Editing a minibinder against a Fusobacterium exonuclease

The target was an exonuclease from Fusobacterium, and the sequence used may cover just one domain of the protein. The site was a largely hydrophobic stretch of helix and the loop beside it, and the binder was a 67-residue miniprotein. All structures and outcomes here came from a structure prediction model, not from measurement, so real binding may differ.

Target sequence: MKILYLDTETTGLTYRSTIIQLAAIVEIDGEIKETINLYCAPFPDSDISEEALSITKFTREEIFQFDSPQVVCQTFTQILGKYVDKYNKNDKFIVIGHNVKFDLDMLRNWAYRCNERFIASYIDFKNEFDTLAFTKCLKILGRLPQTENNKLETLCQAFQIPLENAHNALADTIAAKDLYHYLQNK

Starting binder: MTEDDIDLLRTVFVMLDRDGDERLSADLVRGSQVERYYRQFVPDPDGTIDFEQFLEMMRRSGLRLLD

Backbone model:
Amino acid sequence: MKILYLDTETTGLTYRSTIIQLAAIVEIDGEIKETINLYCAPFPDSDISEEALSITKFTREEIFQFDSPQVVCQTFTQILGKYVDKYNKNDKFIVIGHNVKFDLDMLRNWAYRCNERFIASYIDFKNEFDTLAFTKCLKILGRLPQTENNKLETLCQAFQIPLENAHNALADTIAAKDLYHYLQNK
Amino acid sequence: MTEDDIDLLRTVFVMLDRDGDERLSADLVRGSQVERYYRQFVPDPDGTIDFEQFLEMMRRSGLRLLD
Repeated sequence: MKILYLDTETTGLTYRSTIIQLAAIVEIDGEIKETINLYCAPFPDSDISEEALSITKFTREEIFQFDSPQVVCQTFTQILGKYVDKYNKNDKFIVIGHNVKFDLDMLRNWAYRCNERFIASYIDFKNEFDTLAFTKCLKILGRLPQTENNKLETLCQAFQIPLENAHNALADTIAAKDLYHYLQNK
Repeated sequence: MTEDDIDLLRTVFVMLDRDGDERLSADLVRGSQVERYYRQFVPDPDGTIDFEQFLEMMRRSGLRLLD
């Protein structure tokens, strides 16, 4: 089973927003193979929310000094290609993350804008596992205590899962992976 | 009710249905957070509900458990 734990930091929440940090963890048959942590400049026409930047603690100046989206996208797909035969339609990563449909929608649009037409050859965009949704299920079943909300940071604190540097994509990816394994035992 | 809500509630229904007969009973919901809504929705102690009735029960509850 090929799993890609995924989290992104973006310039906002709309289709005109873009990825500025792309973090992932590659797990093959239960073994961690590689950690991905890439920083990406916005496209020239991207919308950039000051609120989004303040949450991530990136400055405008910093993000425009990152590598171009096209270079970052090529690096990302080259890494995925080490583990997935893109010509085998049944050989894809299953994505796991917290509220991860947002990240998948952002990733698909970002790859398209980079002229990467075959990102779906590496990643299953239809069958993700969302730790937010599964947390809600387990709470309804009475298998988890109630918490103030279902934000990743809140759940990590409640379940004593380490989360250093919340709102950093790599830290959040590691925490979501640990949350996934915690939830699987409930 | 969104498509995501229905998917989440289908998972809840399947996990509650320990007998696998596609029906919930008072015994199957005991200990869960749906138990109080079930008791209001199904006053007959021997009554059971299917998935569509479960969805209607959750709609009437205002979907509060999904927050």

In the starting model, the binder's first helix lay against the site. Its Leu8 touched target Lys136 and Cys137, Thr11 touched Cys137, Val12 bridged Cys137 and Ile140, and Met15 and Leu16 rested on Leu141. From the binder's loops, Ser32 met target Leu141, while Gln33 and Leu65 met Ile140. Gln33 also formed a backbone-to-backbone hydrogen bond with Ile140. Each round applied an edit to the best design so far and was judged against that design.

1. The binder edit p.Val12Ala was predicted to diminish binding sharply. In the first helix, Val12 had sat against both Cys137 and Ile140 of the target. With alanine there, the model could not place the binder reliably, so there were no new contacts to read. Alanine lacks the two methyl branches of valine, and losing them probably left a gap between nonpolar surfaces. The starting design was kept.

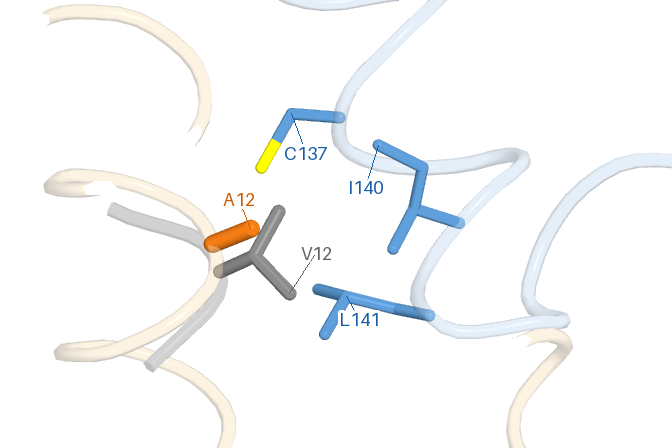
The p.Val12Ala edit is shown near target Cys137, Ile140 and Leu141, with the old side chain in gray, the new one in orange and target residues in blue. These views use one predicted model apiece and draw its polar contacts as dashes; the text counts only contacts that most of the models share.

2. With p.Gln33Leu, the modelled interaction got much stronger. Gln33, in a binder loop, had touched target Ile140 and hydrogen-bonded to it through the backbone. Leucine preserved both interactions and also reached target Lys139. Because the bond used main-chain atoms, it did not need the glutamine amide. The likely benefit was a nonpolar side chain next to an isoleucine, in place of a polar group that is costly to shield from water. This became the best design so far.

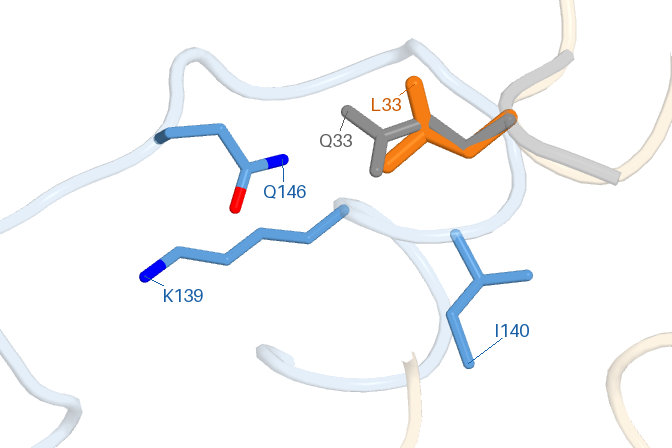
A close-up of p.Gln33Leu includes target Lys139, Ile140 and Gln146.

3. Next came p.Leu8Gln, which was far inferior by the score. Leu8, in the first helix, had lain against target Lys136 and Cys137, and the glutamine variant had no dependable docked arrangement. A lysine can look like an invitation for a polar partner, but its long hydrocarbon stem also makes a good surface for a nonpolar one. Presumably the amide was a poor match for that stem and the adjacent cysteine. Leucine stayed.

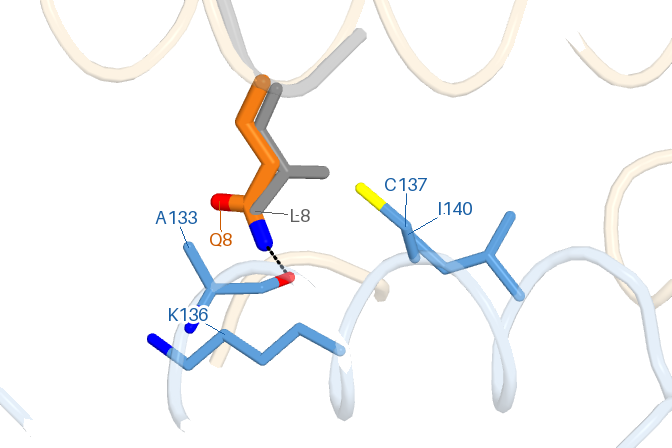
Target Ala133, Lys136, Cys137 and Ile140 are drawn around p.Leu8Gln.

4. At the same position, p.Leu8Tyr was predicted to bind much worse. The leucine contacts with target Lys136 and Cys137 again gave way to a complex too uncertain to interpret. Tyrosine offers plenty of nonpolar surface, but as a long, rigid ring tipped with a hydroxyl. Together with the glutamine result, this suggested a spot with little tolerance for extra length or polarity. The edit was dropped.

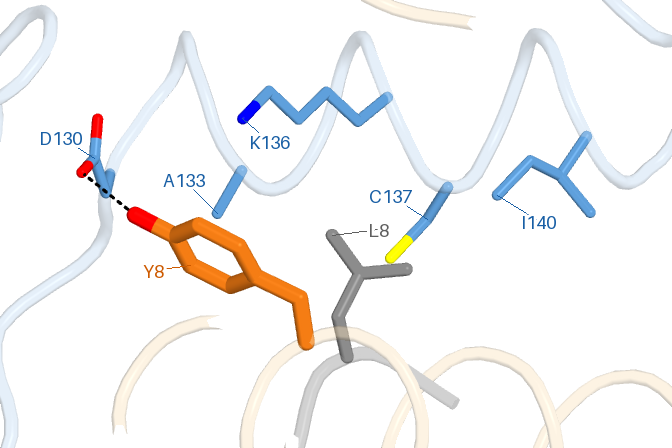
This view of p.Leu8Tyr shows target Asp130, Ala133, Lys136, Cys137 and Ile140.

5. The loop edit p.Leu33Val made the modelled interaction much weaker. Leu33 had touched target Lys139 and Ile140 while holding the backbone hydrogen bond to Ile140. With valine, the prediction did not settle on a trustworthy binding mode. Both residues are hydrophobic, so that property alone was evidently not enough. Valine is shorter and branches right next to the backbone, which may have reduced its reach or strained the loop. Leu33 was retained.

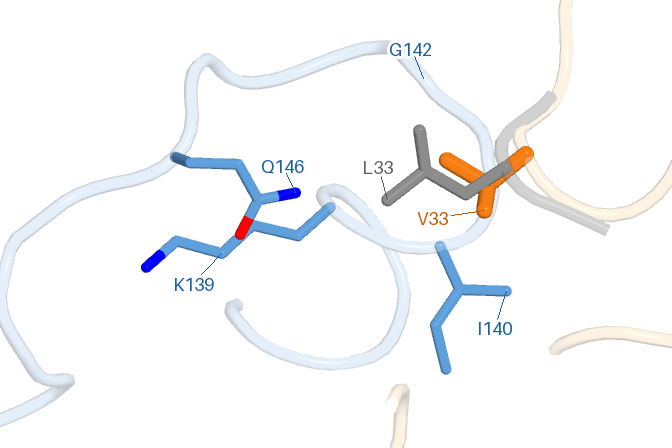
The p.Leu33Val edit appears with target Lys139, Ile140, Gly142 and Gln146.

6. Back in the first helix, p.Thr11Met was predicted to boost binding. Thr11 had touched only Cys137 on the target, whereas methionine covered Ala133 and Phe134 as well. Its flexible, unbranched side chain could plausibly follow this nonpolar surface further, and methionine sulfur often sits well beside aromatic rings. It is also generally more comfortable in a helix than threonine. Binder Leu33 lost its contact with target Lys139, which suggested that this contact was dispensable. The Met11 variant became the best design so far.

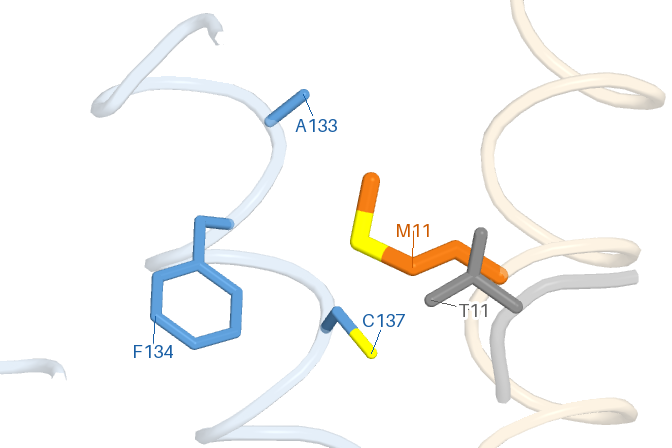
Target Ala133, Phe134 and Cys137 are shown beside p.Thr11Met.

7. Near the binder's C terminus, p.Leu66Ala was inferior by the score. Leu66 had only grazed target Lys136 and Ile140, and alanine kept just the faint contact with Lys136. The effects spread to other binder residues: Leu65 lost its hold on target Ile140, while Leu8 gained a contact there. One reading was that Leu66 helped position the tail, and so mattered more than its own light contacts implied. The edit was not carried forward.

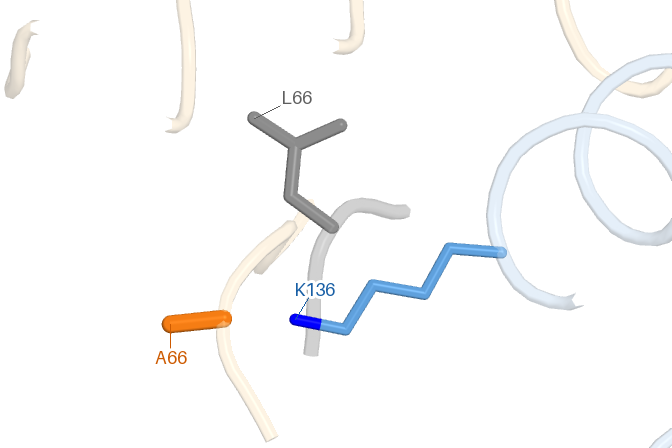
The p.Leu66Ala edit is shown near target Lys136, with the old binder laid onto the new pose.

8. Predicted binding was greatly diminished by p.Val12Gly. Glycine removed the whole side chain that had bridged target Cys137 and Ile140, and the binder's position became uncertain. Glycine also tends to destabilize helices, but alanine, a good helix former, had fared very poorly here too. The simplest explanation for both results was therefore the loss of nonpolar bulk. Val12 remained.

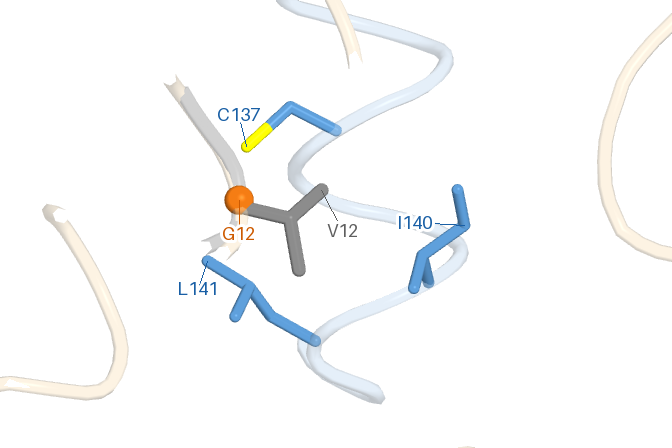
The p.Val12Gly variant is laid onto the earlier design's pose, with target Cys137, Ile140 and Leu141 drawn.

9. At the last residue of the binder, p.Asp67Asn left the modelled interaction essentially unchanged. Asp67 had brushed target Asn150, and asparagine made no consistent contact with the target. The swap removed a negative charge while keeping nearly the same shape, so that side-chain charge appeared to contribute little at this edge of the interface. The best design so far kept its aspartate.

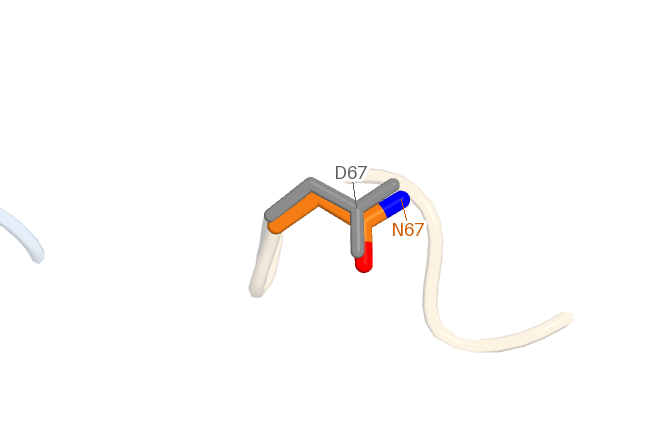
This close-up shows p.Asp67Asn, with no target residue near enough to be drawn.

10. The helix edit p.Leu8Val was predicted to bind better. Valine kept the contacts that leucine had made with target Lys136 and Cys137 and, despite being smaller, added Ala133. At the other end of the binder, the backbone of Asp67 gained a hydrogen bond to target Asn150. A compact nonpolar residue may have let the helix settle more snugly, which would also fit the poor results for the longer, more polar glutamine and tyrosine. The share owed to the distant hydrogen bond could not be separated out. Val8 joined Met11 and Leu33 in the best design so far.

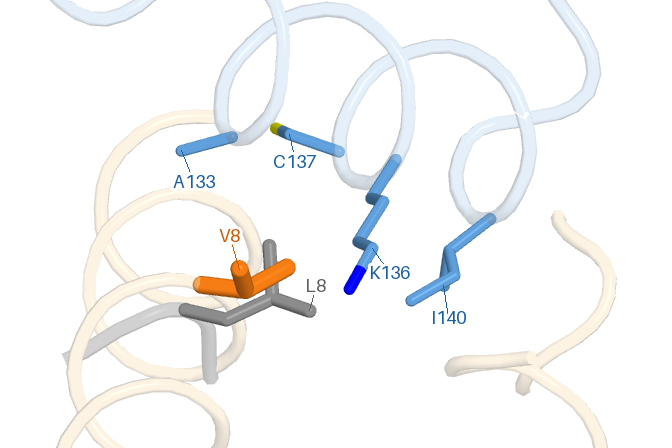
A close-up of p.Leu8Val includes target Ala133, Lys136, Cys137 and Ile140.

11. With p.Leu65Val, predicted binding stayed about the same. Leu65, in the binder's tail, had rested on target Ile140, and valine did likewise. Either aliphatic shape seemed able to supply this contact, perhaps because a terminal loop has some freedom to adjust. With no clear gain, leucine was kept.

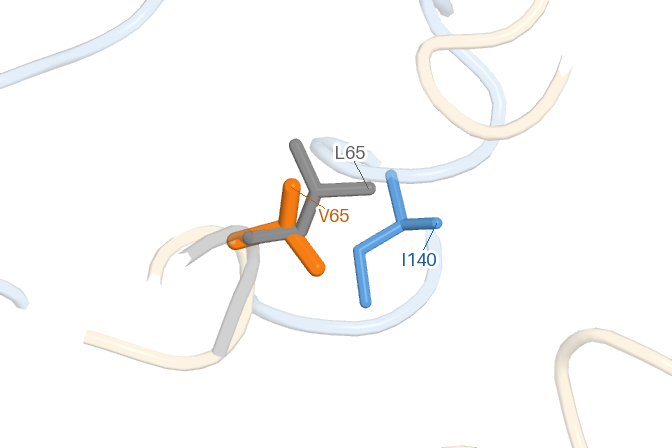
The p.Leu65Val edit is drawn next to target Ile140.

12. The edit p.Leu33Val, now made in a binder carrying Val8 and Met11, was inferior by the score. This time the complex could be interpreted: like leucine, valine touched target Ile140 and kept the backbone hydrogen bond to it. Binder Asp4 even gained a salt bridge with target Lys101, so the contacts alone did not explain the decline. The penalty was smaller than in round 5, possibly because the revised helix anchored the binder better, but leucine was preferred in both settings and stayed.

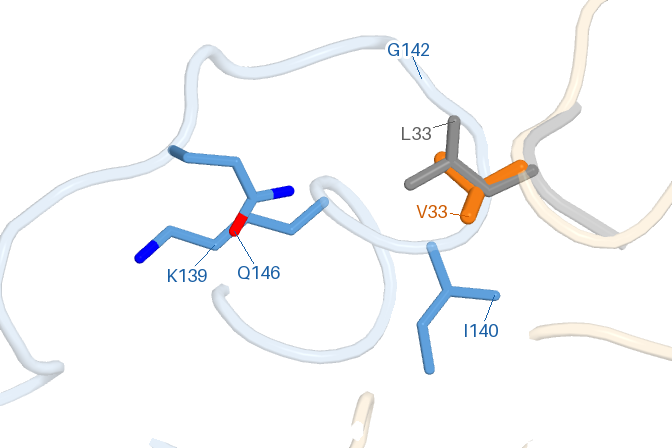
Target Lys139, Ile140, Gly142 and Gln146 surround p.Leu33Val in this view.

13. The modelled interaction got much weaker with p.Met11Phe. Met11 had spanned target Ala133, Phe134 and Cys137, while phenylalanine retained the latter two and lost Ala133. An aromatic partner for Phe134 might look attractive, but a rigid ring cannot bend along a surface as methionine can. Since the short threonine had also missed Ala133 and trailed methionine, the position appeared to need both reach and flexibility. Met11 was retained.

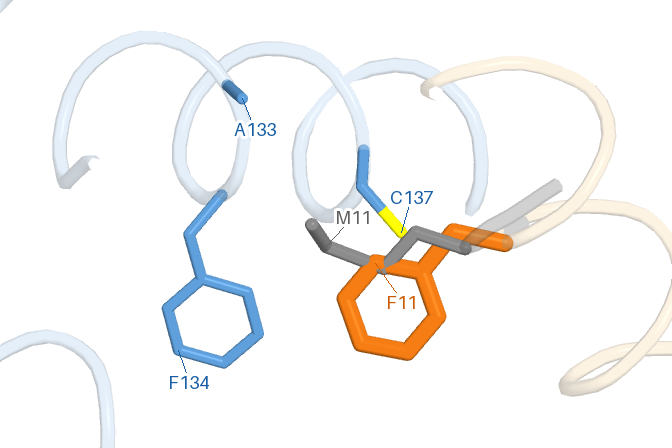
The p.Met11Phe edit is shown with target Ala133, Phe134 and Cys137.

14. In the binder loop, p.Ser32Val was predicted to bind far worse. Ser32 had sat against target Leu141, and with valine the model gave no credible placement for the binder. A hydrophobic neighbor on the target thus did not guarantee that a more hydrophobic residue would help. The branched side chain may have crowded the site or disturbed the loop just before the backbone hydrogen bond of Leu33. Serine stayed.

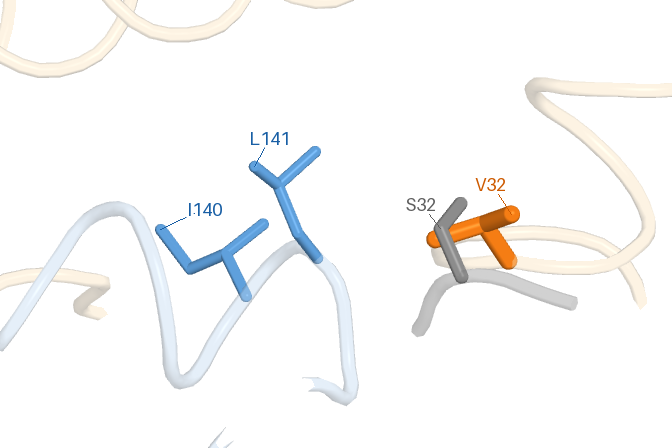
The p.Ser32Val variant is laid onto the earlier design's pose beside target Ile140 and Leu141.

15. The edit p.Ser32Asp was far inferior by the score. The serine contact with target Leu141 disappeared, aspartate found no steady partner, and the binder adopted a different pose. A carboxylate is costly to bury against a leucine. Charge could not account for the valine result, however, and the shared problem may have been that both replacements were larger than serine. The edit was discarded.

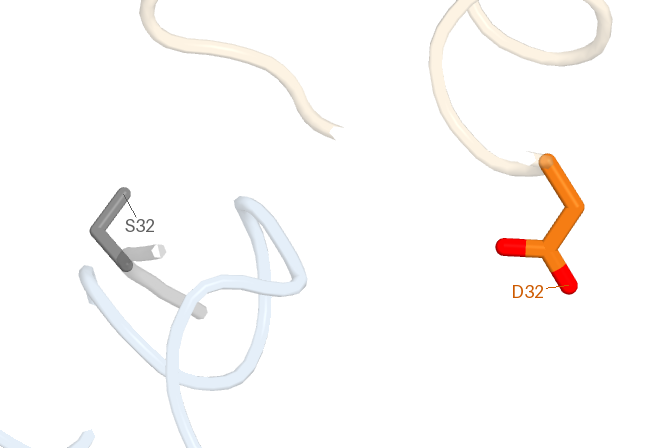
The p.Ser32Asp edit is shown with the old binder laid onto the new pose and no target residue close enough to draw.

16. The edit p.Leu33Phe was predicted to diminish binding. Phenylalanine preserved the leucine's contact and backbone hydrogen bond with target Ile140 and extended to Gly142. The salt bridge between binder Asp4 and target Lys101 also appeared, as in round 12. These extra contacts did not account for the poorer result. Considering glutamine, valine and phenylalanine together, the position seemed to suit a medium-sized aliphatic side chain, and Leu33 was kept.

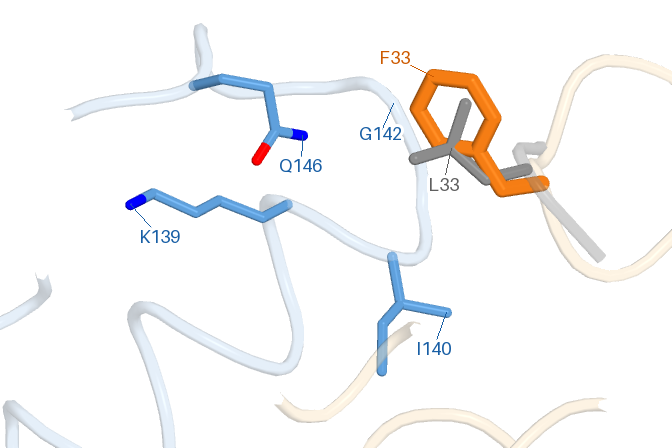
A close-up of p.Leu33Phe includes target Lys139, Ile140, Gly142 and Gln146.

The overall best was the design from round 10, which carried p.Leu8Val, p.Thr11Met and p.Gln33Leu. It was predicted to bind far better than the starting design, and its interface was modelled with confidence.

Final binder: MTEDDIDVLRMVFVMLDRDGDERLSADLVRGSLVERYYRQFVPDPDGTIDFEQFLEMMRRSGLRLLD

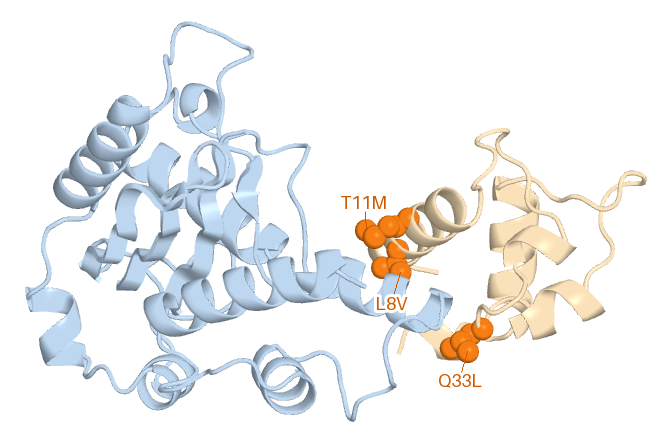
The whole final complex is shown with the target in pale blue, the binder in pale orange and the side chains that differ from the start as orange spheres.

Overall, the predictions favored well-fitted nonpolar coverage of target Ala133, Phe134, Cys137, Ile140 and Leu141, along with Lys136. On the binder's first helix, that meant a compact valine at position 8, a long, flexible methionine at 11 and the bulk of valine at 12. Binder Met15 covered target Phe134 and Leu141, and Leu16 added to the Leu141 contact, although neither was varied. In the loop, the model favored a small serine at 32 and leucine at 33, with its backbone hydrogen-bonded to target Ile140. The tail also leaned on Ile140, accepting leucine or valine at 65 and preferring leucine to alanine at 66. Residue 67 reached target Asn150 through its backbone, and its side-chain charge had seemed unimportant when tested.

The predictions disfavored glutamine or tyrosine at binder position 8, threonine or phenylalanine at 11, shrinking 12, enlarging or charging 32, and glutamine, valine or phenylalanine at 33. At this site, they rewarded side chains of the appropriate size and shape more than added hydrophobicity or extra contacts alone.